Scientist: The target is ribosomal silencing factor RsfS from Aminobacteriaceae: MSDKKELVNQYMFLLDALADKRGLDITLMDLGEKSTISDTFILVTANSDIHMGTLLNATEEALDKKGVSSIIEGRNSTQWCLIDAGNIVIHIFSRKGREFYHLEKVWGDCPSYSYEYLD

The starting antibody Fv, numbered sequentially along each chain, is: VH: EVQLVQSGAEVKKPGASVKVSCKASGYLFDLVQRHWVRQAPGQGLEWIGYIVMFMDVETYRRKFQGRVTMTADTSTSTVYMELSSLRSEDTAVYYCARRFFLALFGQYNFYWGQGTLVTVSS VL: DVQVTQSPSSLSASVGDRVTITCRSSQSGYRRRGRYFLSWYLHKPGKAPQLLIYETSKRESGVPDRFSGSGSGTDFTLTISSLQPEDFATYYCQQYRLRSTTFGQGTKVEIK

Backbone model:
């Protein structure tokens, strides 16, 4: 079984929560030992300011149900909101923010999983 | 490699304002916290606050609240710190520094500009 | 506010001496995966501060082995095992928090 499948299963509750709220371009990235801060990123794109808030709330609720505390940066941002949940960090971007920063290319040699393209 | 280049030294009178610039070279300038730290003569390093332009976040140390304003110009990759109502004790070298949120961008550590001397004298 | 105090505030030493500087904070700082995010900097007049140690005990690239860091919770130590002429400077610890950071007041290491 690949490390990618294990990581996806571990964080499926977050992926499902974001998908339930119609998050766009949902991607899980395995940072592994390359990060001293976090093992895993989840990236998601919102299509509006309201949608960013909806995705943020869904993320917080999913973490709360698992008893995982988090810290939020950019809660009122229209471009990029970051939820730091310890071993995993969830990034909610506007489409412009997602394209501008293109975090997938910065860590292009890290394993990744696009939610929309599996099973 | 990201480099931070600050504007030149300034001499100001008490009651005036000063605006120091910090230009970044390199990618992802909007993702990093841009911090300001000063050192008055004979004193230690004193943190002032930070800005993250893309997240619309500015945080100022309470001591400076009301006197400091940080802004950014994304077209020039430049951050500014303005300190108003200057006093002689504001004489210091002012450093800009960057800190990534994320380990892959240089972790939590500050990487510093060259400093800008601001002298406040009558 | 978090307060960070270094000891000693200054010291005189000779080349070859072992130097120990401590850093104590009023509250624990940012911690992740069992690691405290406390850094040590070297600072000389007219130059930007230079990172020596990050995450309590990790040396920055290019920093000599004579520099080491240790500690946990609120108490941290920088050790210079054999002081060199270029090591006479002021040393700062820095405790990170997500939305803020605090520097110690500094320790000046002077030639005896």
């Amino acid at each position: 079984m690949s490390d990618k499948k294990e990581l996806v299963n571990q964080y499926m509750f977050l992926l499902d929560a974001l998908a339930d709220k119609r998050g766009l371009d949902i991607t899980l990235m395995d940072l592994g030992e390359k990060s001293t801060i976090s093992d895993t990123f989840i990236l998601v794109t919102a299509n509006s300011d309201i949608h960013m808030g909806t995705l943020l709330n869904a993320t917080e609720e999913a973490l709360d149900k698992k008893g995982v505390s988090s810290i939020i940066e950019g809660r009122n941002s229209t471009q990029w909101c970051l939820i730091d949940a310890g071993n995993i960090v969830i990034h909610i971007f506007s489409r412009k923010g997602r394209e501008f920063y293109h975090l997938e290319k910065v860590w292009g040699d890290c394993p990744s999983y696009s939610y929309e393209y599996l099973d | 490699e990201v480099q931070l280049v600050q504007s030149g030294a300034e001499v100001k009178k008490p009651g005036a304002s000063v605006k120091v610039s910090c230009k970044a070279s390199g990618y992802l300038f909007d993702l990093v916290q841009r911090h300001w730290v000063r050192q008055a003569p004979g004193q230690g390093l004193e943190w002032i606050g930070y800005i993250v332009m893309f997240m619309d976040v500015e945080t100022y140390r309470r001591k400076f609240q009301g006197r400091v304003t940080m802004t950014a110009d994304t077209s020039t990759s430049t951050v500014y710190m303005e300190l108003s109502s200057l006093r002689s004790e504001d004489t210091a070298v002012y450093y800009c520094a960057r800190r990534f949120f994320l380990a892959l961008f240089g972790q939590y550590n500050f990487y510093w500009g060259q400093g800008t001397l601001v002298t406040v004298s009558s | 506010d978090v307060q960070v105090t270094q000891s000693p505030s200054s010291l005189s030493a000779s080349v070859g001496d072992r130097v120990t500087i401590t850093c104590r904070s009023s509250q624990s700082g940012y911690r992740r995966r069992g690691r405290y995010f406390l850094s040590w900097y070297l600072h000389k007049p007219g130059k930007a501060p230079q990172l020596l140690i990050y995450e309590t005990s990790k040396r920055e690239s290019g920093v000599p082995d004579r520099f080491s860091g240790s500690g946990s919770g609120t108490d941290f130590t920088l050790t210079i095992s054999s002081l060199q002429p270029e090591d006479f400077a002021t040393y700062y610890c820095q405790q990170y928090r997500l939305r803020s950071t605090t520097f110690g007041q500094g320790t000046k290491v002077e030639i005896k």

Colleague: Every structure and outcome here reflects a computed view of the interface rather than a laboratory measurement.

Scientist: Does changing VH Phe54 to Ala, VH Leu102 to Phe and VL Arg33 to Lys weaken binding?

Colleague: No, predicted binding strengthens, and this becomes the parent sequence. The starting antibody has no reliable placement on RsfS. Now VH Ala54 rests against target Trp80 and Tyr101, and VH Phe102 against target Ile37. VL Lys33 forms a salt bridge with target Asp39 and hydrogen-bonds to the target's Ser35 backbone. Any of the three could be responsible.

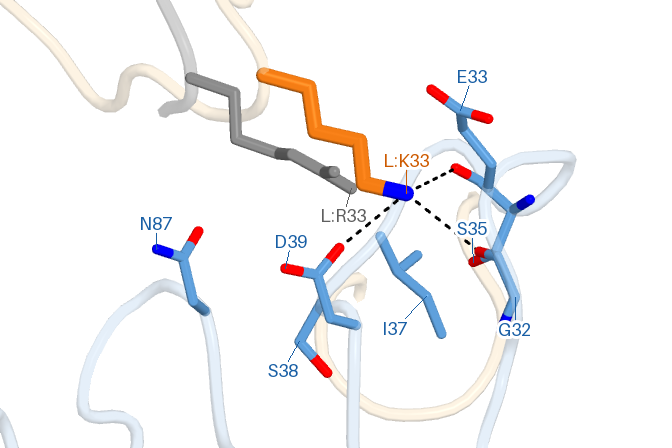
VL Arg33 to Lys near target Ser35 and Asp39, with the old side chain gray, the new one orange and target residues blue. Dashes in these pictures mark polar contacts in a single prediction; the text follows the consensus of the predictions, so the two can differ.

Scientist: Is the variant with VH Phe105 to Tyr, VL Arg32 to Trp and VL Phe37 to Tyr predicted to bind more strongly?

Colleague: No, it appears far weaker, with no dependable binding position. In the parent sequence, VH Phe105 touches target Val106, VL Phe37 has no steady partner, and VL Arg32 pairs with target Asp84 and bonds to the target's Gly86 backbone. Tryptophan cannot keep that salt bridge, which may be part of the cost.

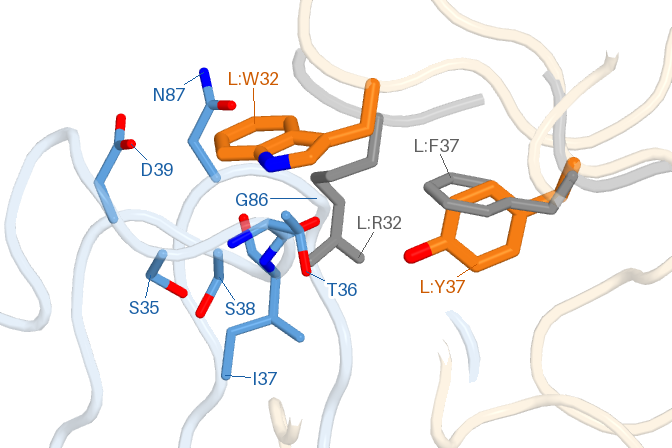
VL Arg32 to Trp and VL Phe37 to Tyr, overlaid on the parent pose near target Thr36, Ile37 and Gly86.

Scientist: Does VH Met55 to Leu improve complementarity?

Colleague: No, modelled binding worsens and the placement becomes uncertain. Methionine lies against target Glu73, Gly74, Trp80 and Leu82. Leucine is also hydrophobic, so its shorter, branched shape is the likely problem.

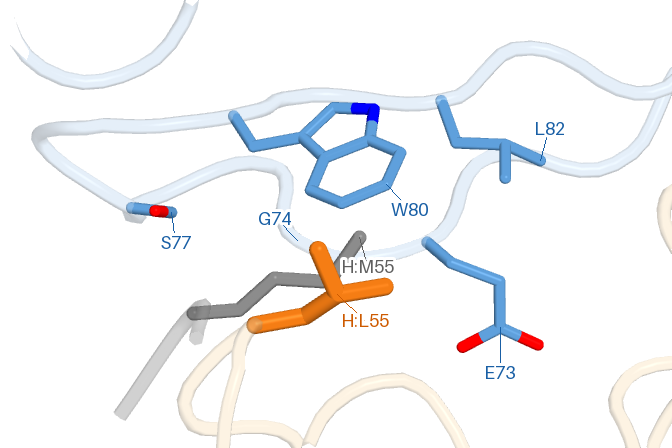
VH Met55 to Leu near target Glu73, Trp80 and Leu82.

Scientist: So if I introduce VH Tyr27 to Ala, VH Phe105 to Tyr and VL Leu98 to Asn, does binding go down?

Colleague: Yes, it is predicted to drop, and no clear pose emerges. VH Tyr27 has no steady contact, but VH Phe105 and VL Leu98 meet target Val106 and Ile71, respectively. Added polarity may suit those hydrophobic partners poorly, though neither change is tested alone.

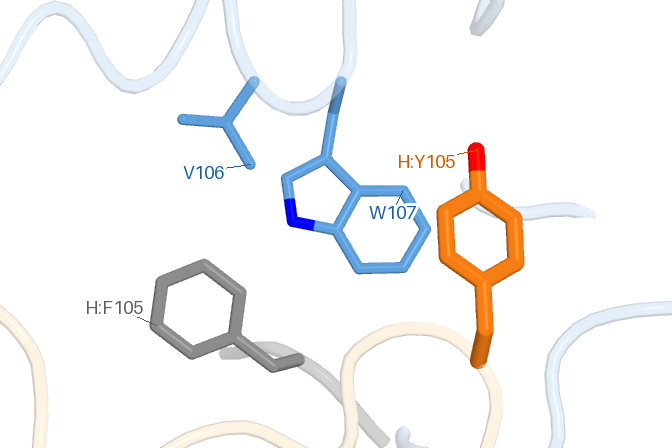
VH Phe105 to Tyr, overlaid on the parent pose near target Val106 and Trp107.

Scientist: Does VL Leu98 to Trp weaken binding?

Colleague: No, predicted binding looks unaffected, so leucine stays. Tryptophan keeps the contact with target Ile71, reaches target Leu82 and Asp84, and hydrogen-bonds to target Glu73. Meanwhile VH Leu104 trades a backbone hydrogen bond to target Trp107 for packing. The extra contacts bring no evident gain.

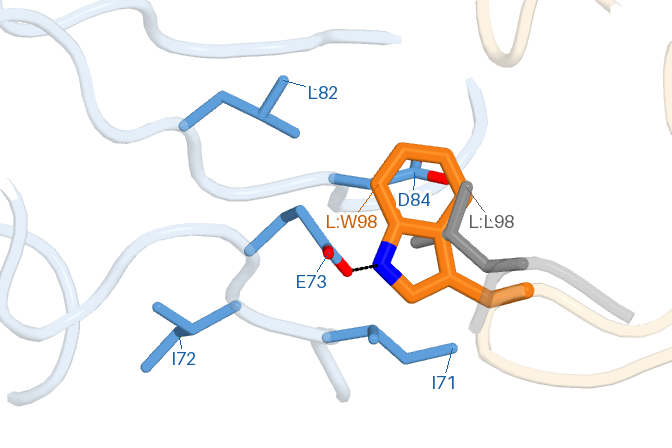
VL Leu98 to Trp near target Ile71, Glu73, Leu82 and Asp84.

Scientist: Is the VH Gly106 to Leu variant predicted to bind more strongly?

Colleague: No, it appears weaker and cannot be placed reliably. This CDR-H3 glycine only grazes target Thr36 and Ile37. Leucine might crowd them or restrict the loop, but the contacts don't settle it.

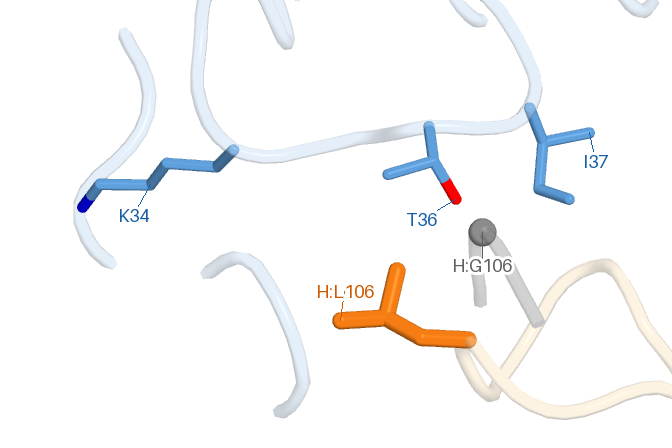
VH Gly106 to Leu near target Lys34, Thr36 and Ile37.

Scientist: Does VH Val57 to Ser improve the fit?

Colleague: Yes, computed binding improves, and serine joins the parent sequence. Valine rests on target Gly74, whereas serine hydrogen-bonds to target Glu73, which also gains a salt bridge from VL Arg99. A small polar neighbour probably suits that carboxylate enough to offset some packing lost elsewhere.

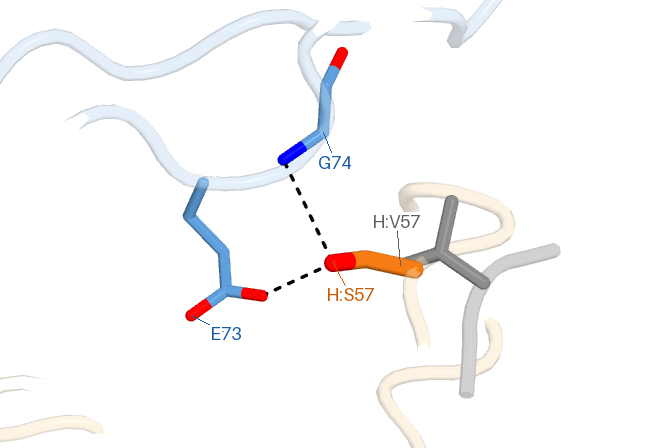
VH Val57 to Ser near target Glu73 and Gly74.

Scientist: If I introduce VH Ala103 to Pro, does binding go down?

Colleague: Yes, it drops in the prediction. Alanine contacts target Leu82, while proline meets target Ile37 in a shifted pose. VH Phe102 moves from target Ile37 to Leu82 and His91, and VH Leu104 loses target Trp80 and Leu103. Proline's rigid backbone may rearrange CDR-H3 unfavorably in this setting.

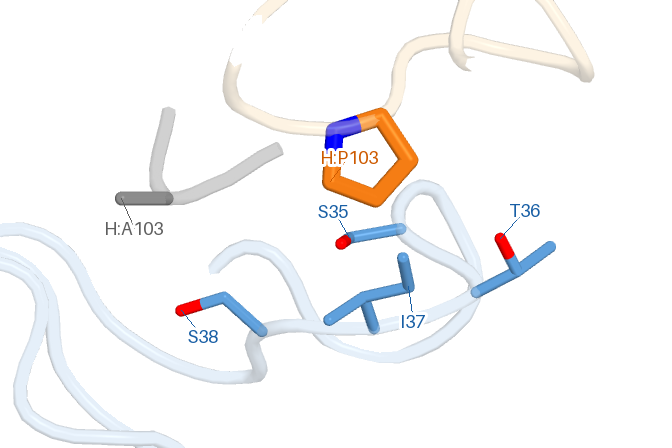
VH Ala103 to Pro near target Thr36 and Ile37, with the parent overlaid on the new pose.

Scientist: Does combining VH Asp30 to Asn, VH Phe105 to Pro and VL Arg99 to Tyr weaken binding?

Colleague: No, predicted binding strengthens greatly, and all three carry forward. VL Tyr99 gives up arginine's salt bridge to target Glu73, keeps target Ile71 and hydrogen-bonds to target Asp84. VH Pro105 sits against target Trp107, where phenylalanine only brushes target Ile37 and Val106. VH Asn30 loosens the contact with target Tyr101. The pose shifts, bringing VH Phe102 onto target Phe41, Leu82 and Val89. Covering these hydrophobic strand residues may explain much of the gain, but no single change can take credit.

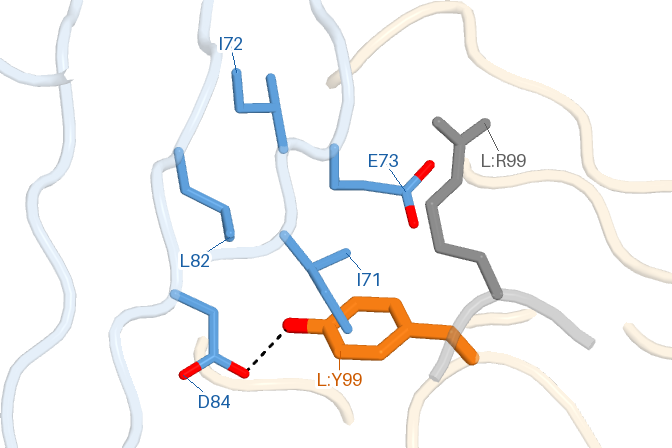
VL Arg99 to Tyr near target Ile71, Glu73 and Asp84.

Scientist: Is the variant with VH Tyr50 to Gly, VH Ser57 to Tyr and VL Tyr99 to Asn predicted to bind more strongly?

Colleague: No, it appears much weaker, without a trustworthy pose. VH Tyr50 and VH Ser57 both hydrogen-bond to target Glu73, and VL Tyr99 to target Asp84. Disturbing the partners of both acids at once is a plausible cause.

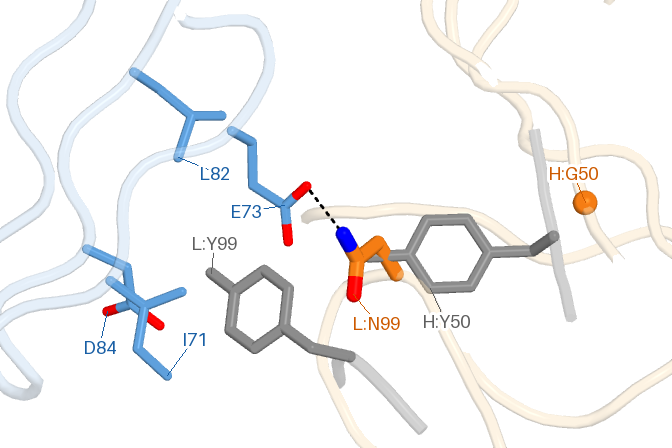
VL Tyr99 to Asn and VH Tyr50 to Gly near target Ile71, Glu73 and Asp84.

Scientist: Do VH Tyr50 to Phe, VH Met55 to Asp and VL Phe37 to Trp improve complementarity?

Colleague: No, modelled binding worsens sharply and the arrangement is unresolved. VH Phe50 lacks the hydroxyl that bonds to target Glu73, and VH Asp55 would put negative charge beside that same acid. VL Trp37 adds bulk where phenylalanine now meets target Thr36 and Ile37. Each could contribute.

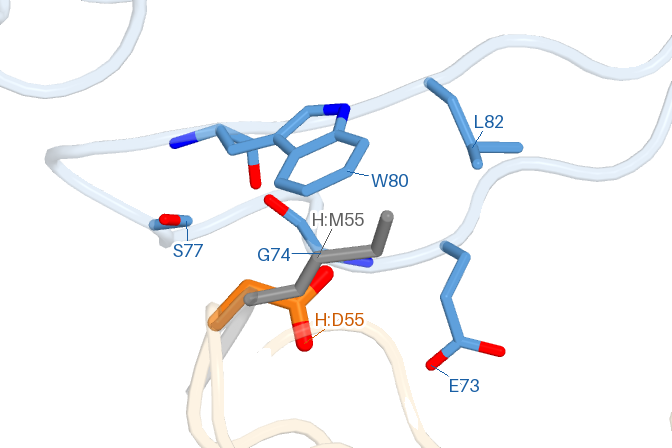
VH Met55 to Asp, overlaid on the parent pose near target Glu73, Trp80 and Leu82.

Scientist: So if I introduce VH Tyr50 to Met, VH Phe102 to Ser and VL Tyr99 to Phe, does binding go down?

Colleague: Yes, it is expected to fall steeply, with no reliable placement. The hydroxyls serving target Glu73 and Asp84 disappear from both tyrosine positions. Serine also seems too small and polar to replace a ring lying among target Ile37, Phe41, Leu82, Val89 and His91. These effects can't be separated.

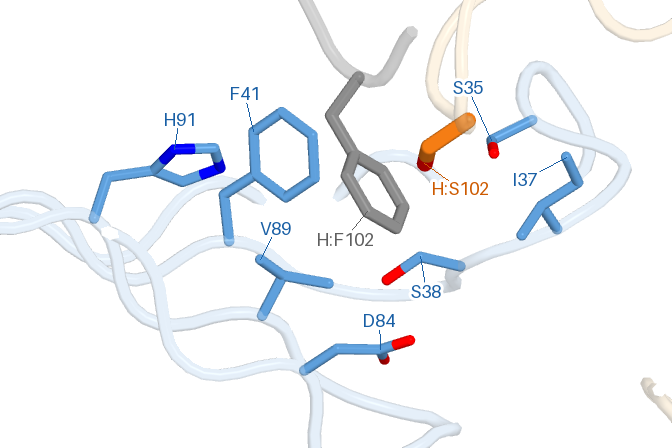
VH Phe102 to Ser near target Ile37, Phe41, Val89 and His91.

Scientist: Does VH Ala103 to Pro weaken binding in the current parent sequence?

Colleague: No, here it strengthens predicted binding and is kept. Alanine skims target Trp80, Leu103, Val106 and Trp107; proline skims target Lys34, Thr36, Ile37 and Trp107. Elsewhere, VH Val52 gains target Glu73 and VH Met55 gains target Gly74 and Cys81, although other contacts go, including VH Phe102's backbone bond to target Trp107. The benefit is probably indirect. Since the same change hurts in the earlier background, its effect seems to depend on the intervening changes, perhaps nearby VH Pro105.

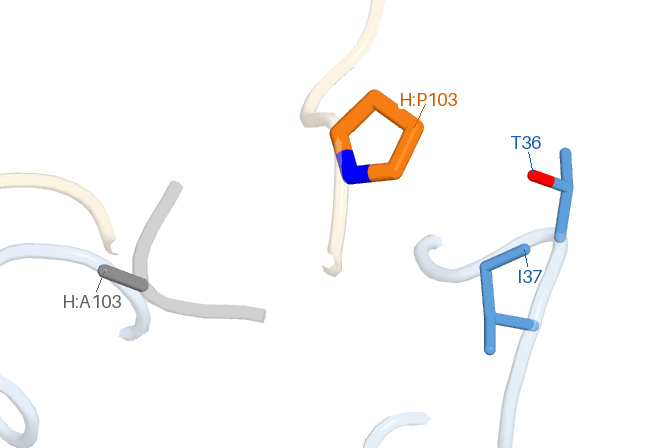
VH Ala103 to Pro beside target Thr36 and Ile37, with the parent overlaid on the new pose.

Scientist: Is the VH Ala54 to Asn variant predicted to bind more strongly?

Colleague: No, it appears comparable, so alanine stays. Asparagine contacts target Phe100 instead of Trp80 and Tyr101. VH Asn30 gains a bond to the target's Phe100 backbone, while VH Tyr50 and VH Val52 lose packing against target Glu73. The trades seem to cancel.

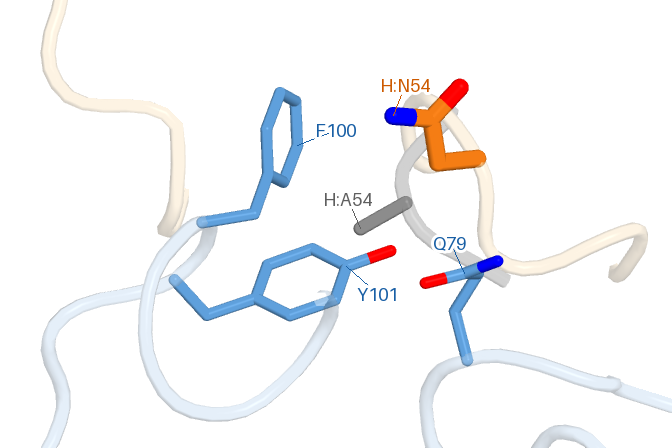
VH Ala54 to Asn near target Gln79, Phe100 and Tyr101, with the parent overlaid on the new pose.

Scientist: Which design is best overall?

Colleague: The one with VH Asn30, Ala54, Ser57, Phe102, Pro103 and Pro105, plus VL Lys33 and Tyr99. It has a confidently modelled interface and is predicted to bind far better than the start: VH: EVQLVQSGAEVKKPGASVKVSCKASGYLFNLVQRHWVRQAPGQGLEWIGYIVMAMDSETYRRKFQGRVTMTADTSTSTVYMELSSLRSEDTAVYYCARRFFFPLPGQYNFYWGQGTLVTVSS VL: DVQVTQSPSSLSASVGDRVTITCRSSQSGYRRKGRYFLSWYLHKPGKAPQLLIYETSKRESGVPDRFSGSGSGTDFTLTISSLQPEDFATYYCQQYRLYSTTFGQGTKVEIK

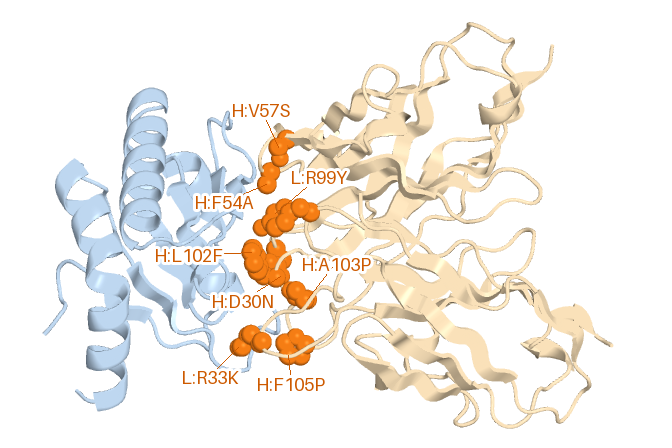
The final complex, with RsfS pale blue, the antibody pale orange and side chains that differ from the start as orange spheres.

Scientist: What does this target want from a binder?

Colleague: The predictions favor a hydrophobic centre with polar partners for the surrounding acids. An aromatic ring at VH 102 covers target Ile37, Phe41, Leu82, Val89 and Trp107, while flexible VH Met55 lies against target Trp80 and Leu82. Hydroxyls on VH Tyr50 and VH Ser57 serve target Glu73. VL Tyr99 and positively charged VL Arg32 engage target Asp84, and VL Lys33 pairs with target Asp39.

They disfavor leucine at VH 55 or VH 106. On the less direct evidence of combined changes, avoid stripping those acids of their partners, adding negative charge near target Glu73 or shrinking VH Phe102. Proline at VH 103 is favored only in the later background, so judge it together with the rest of its loop.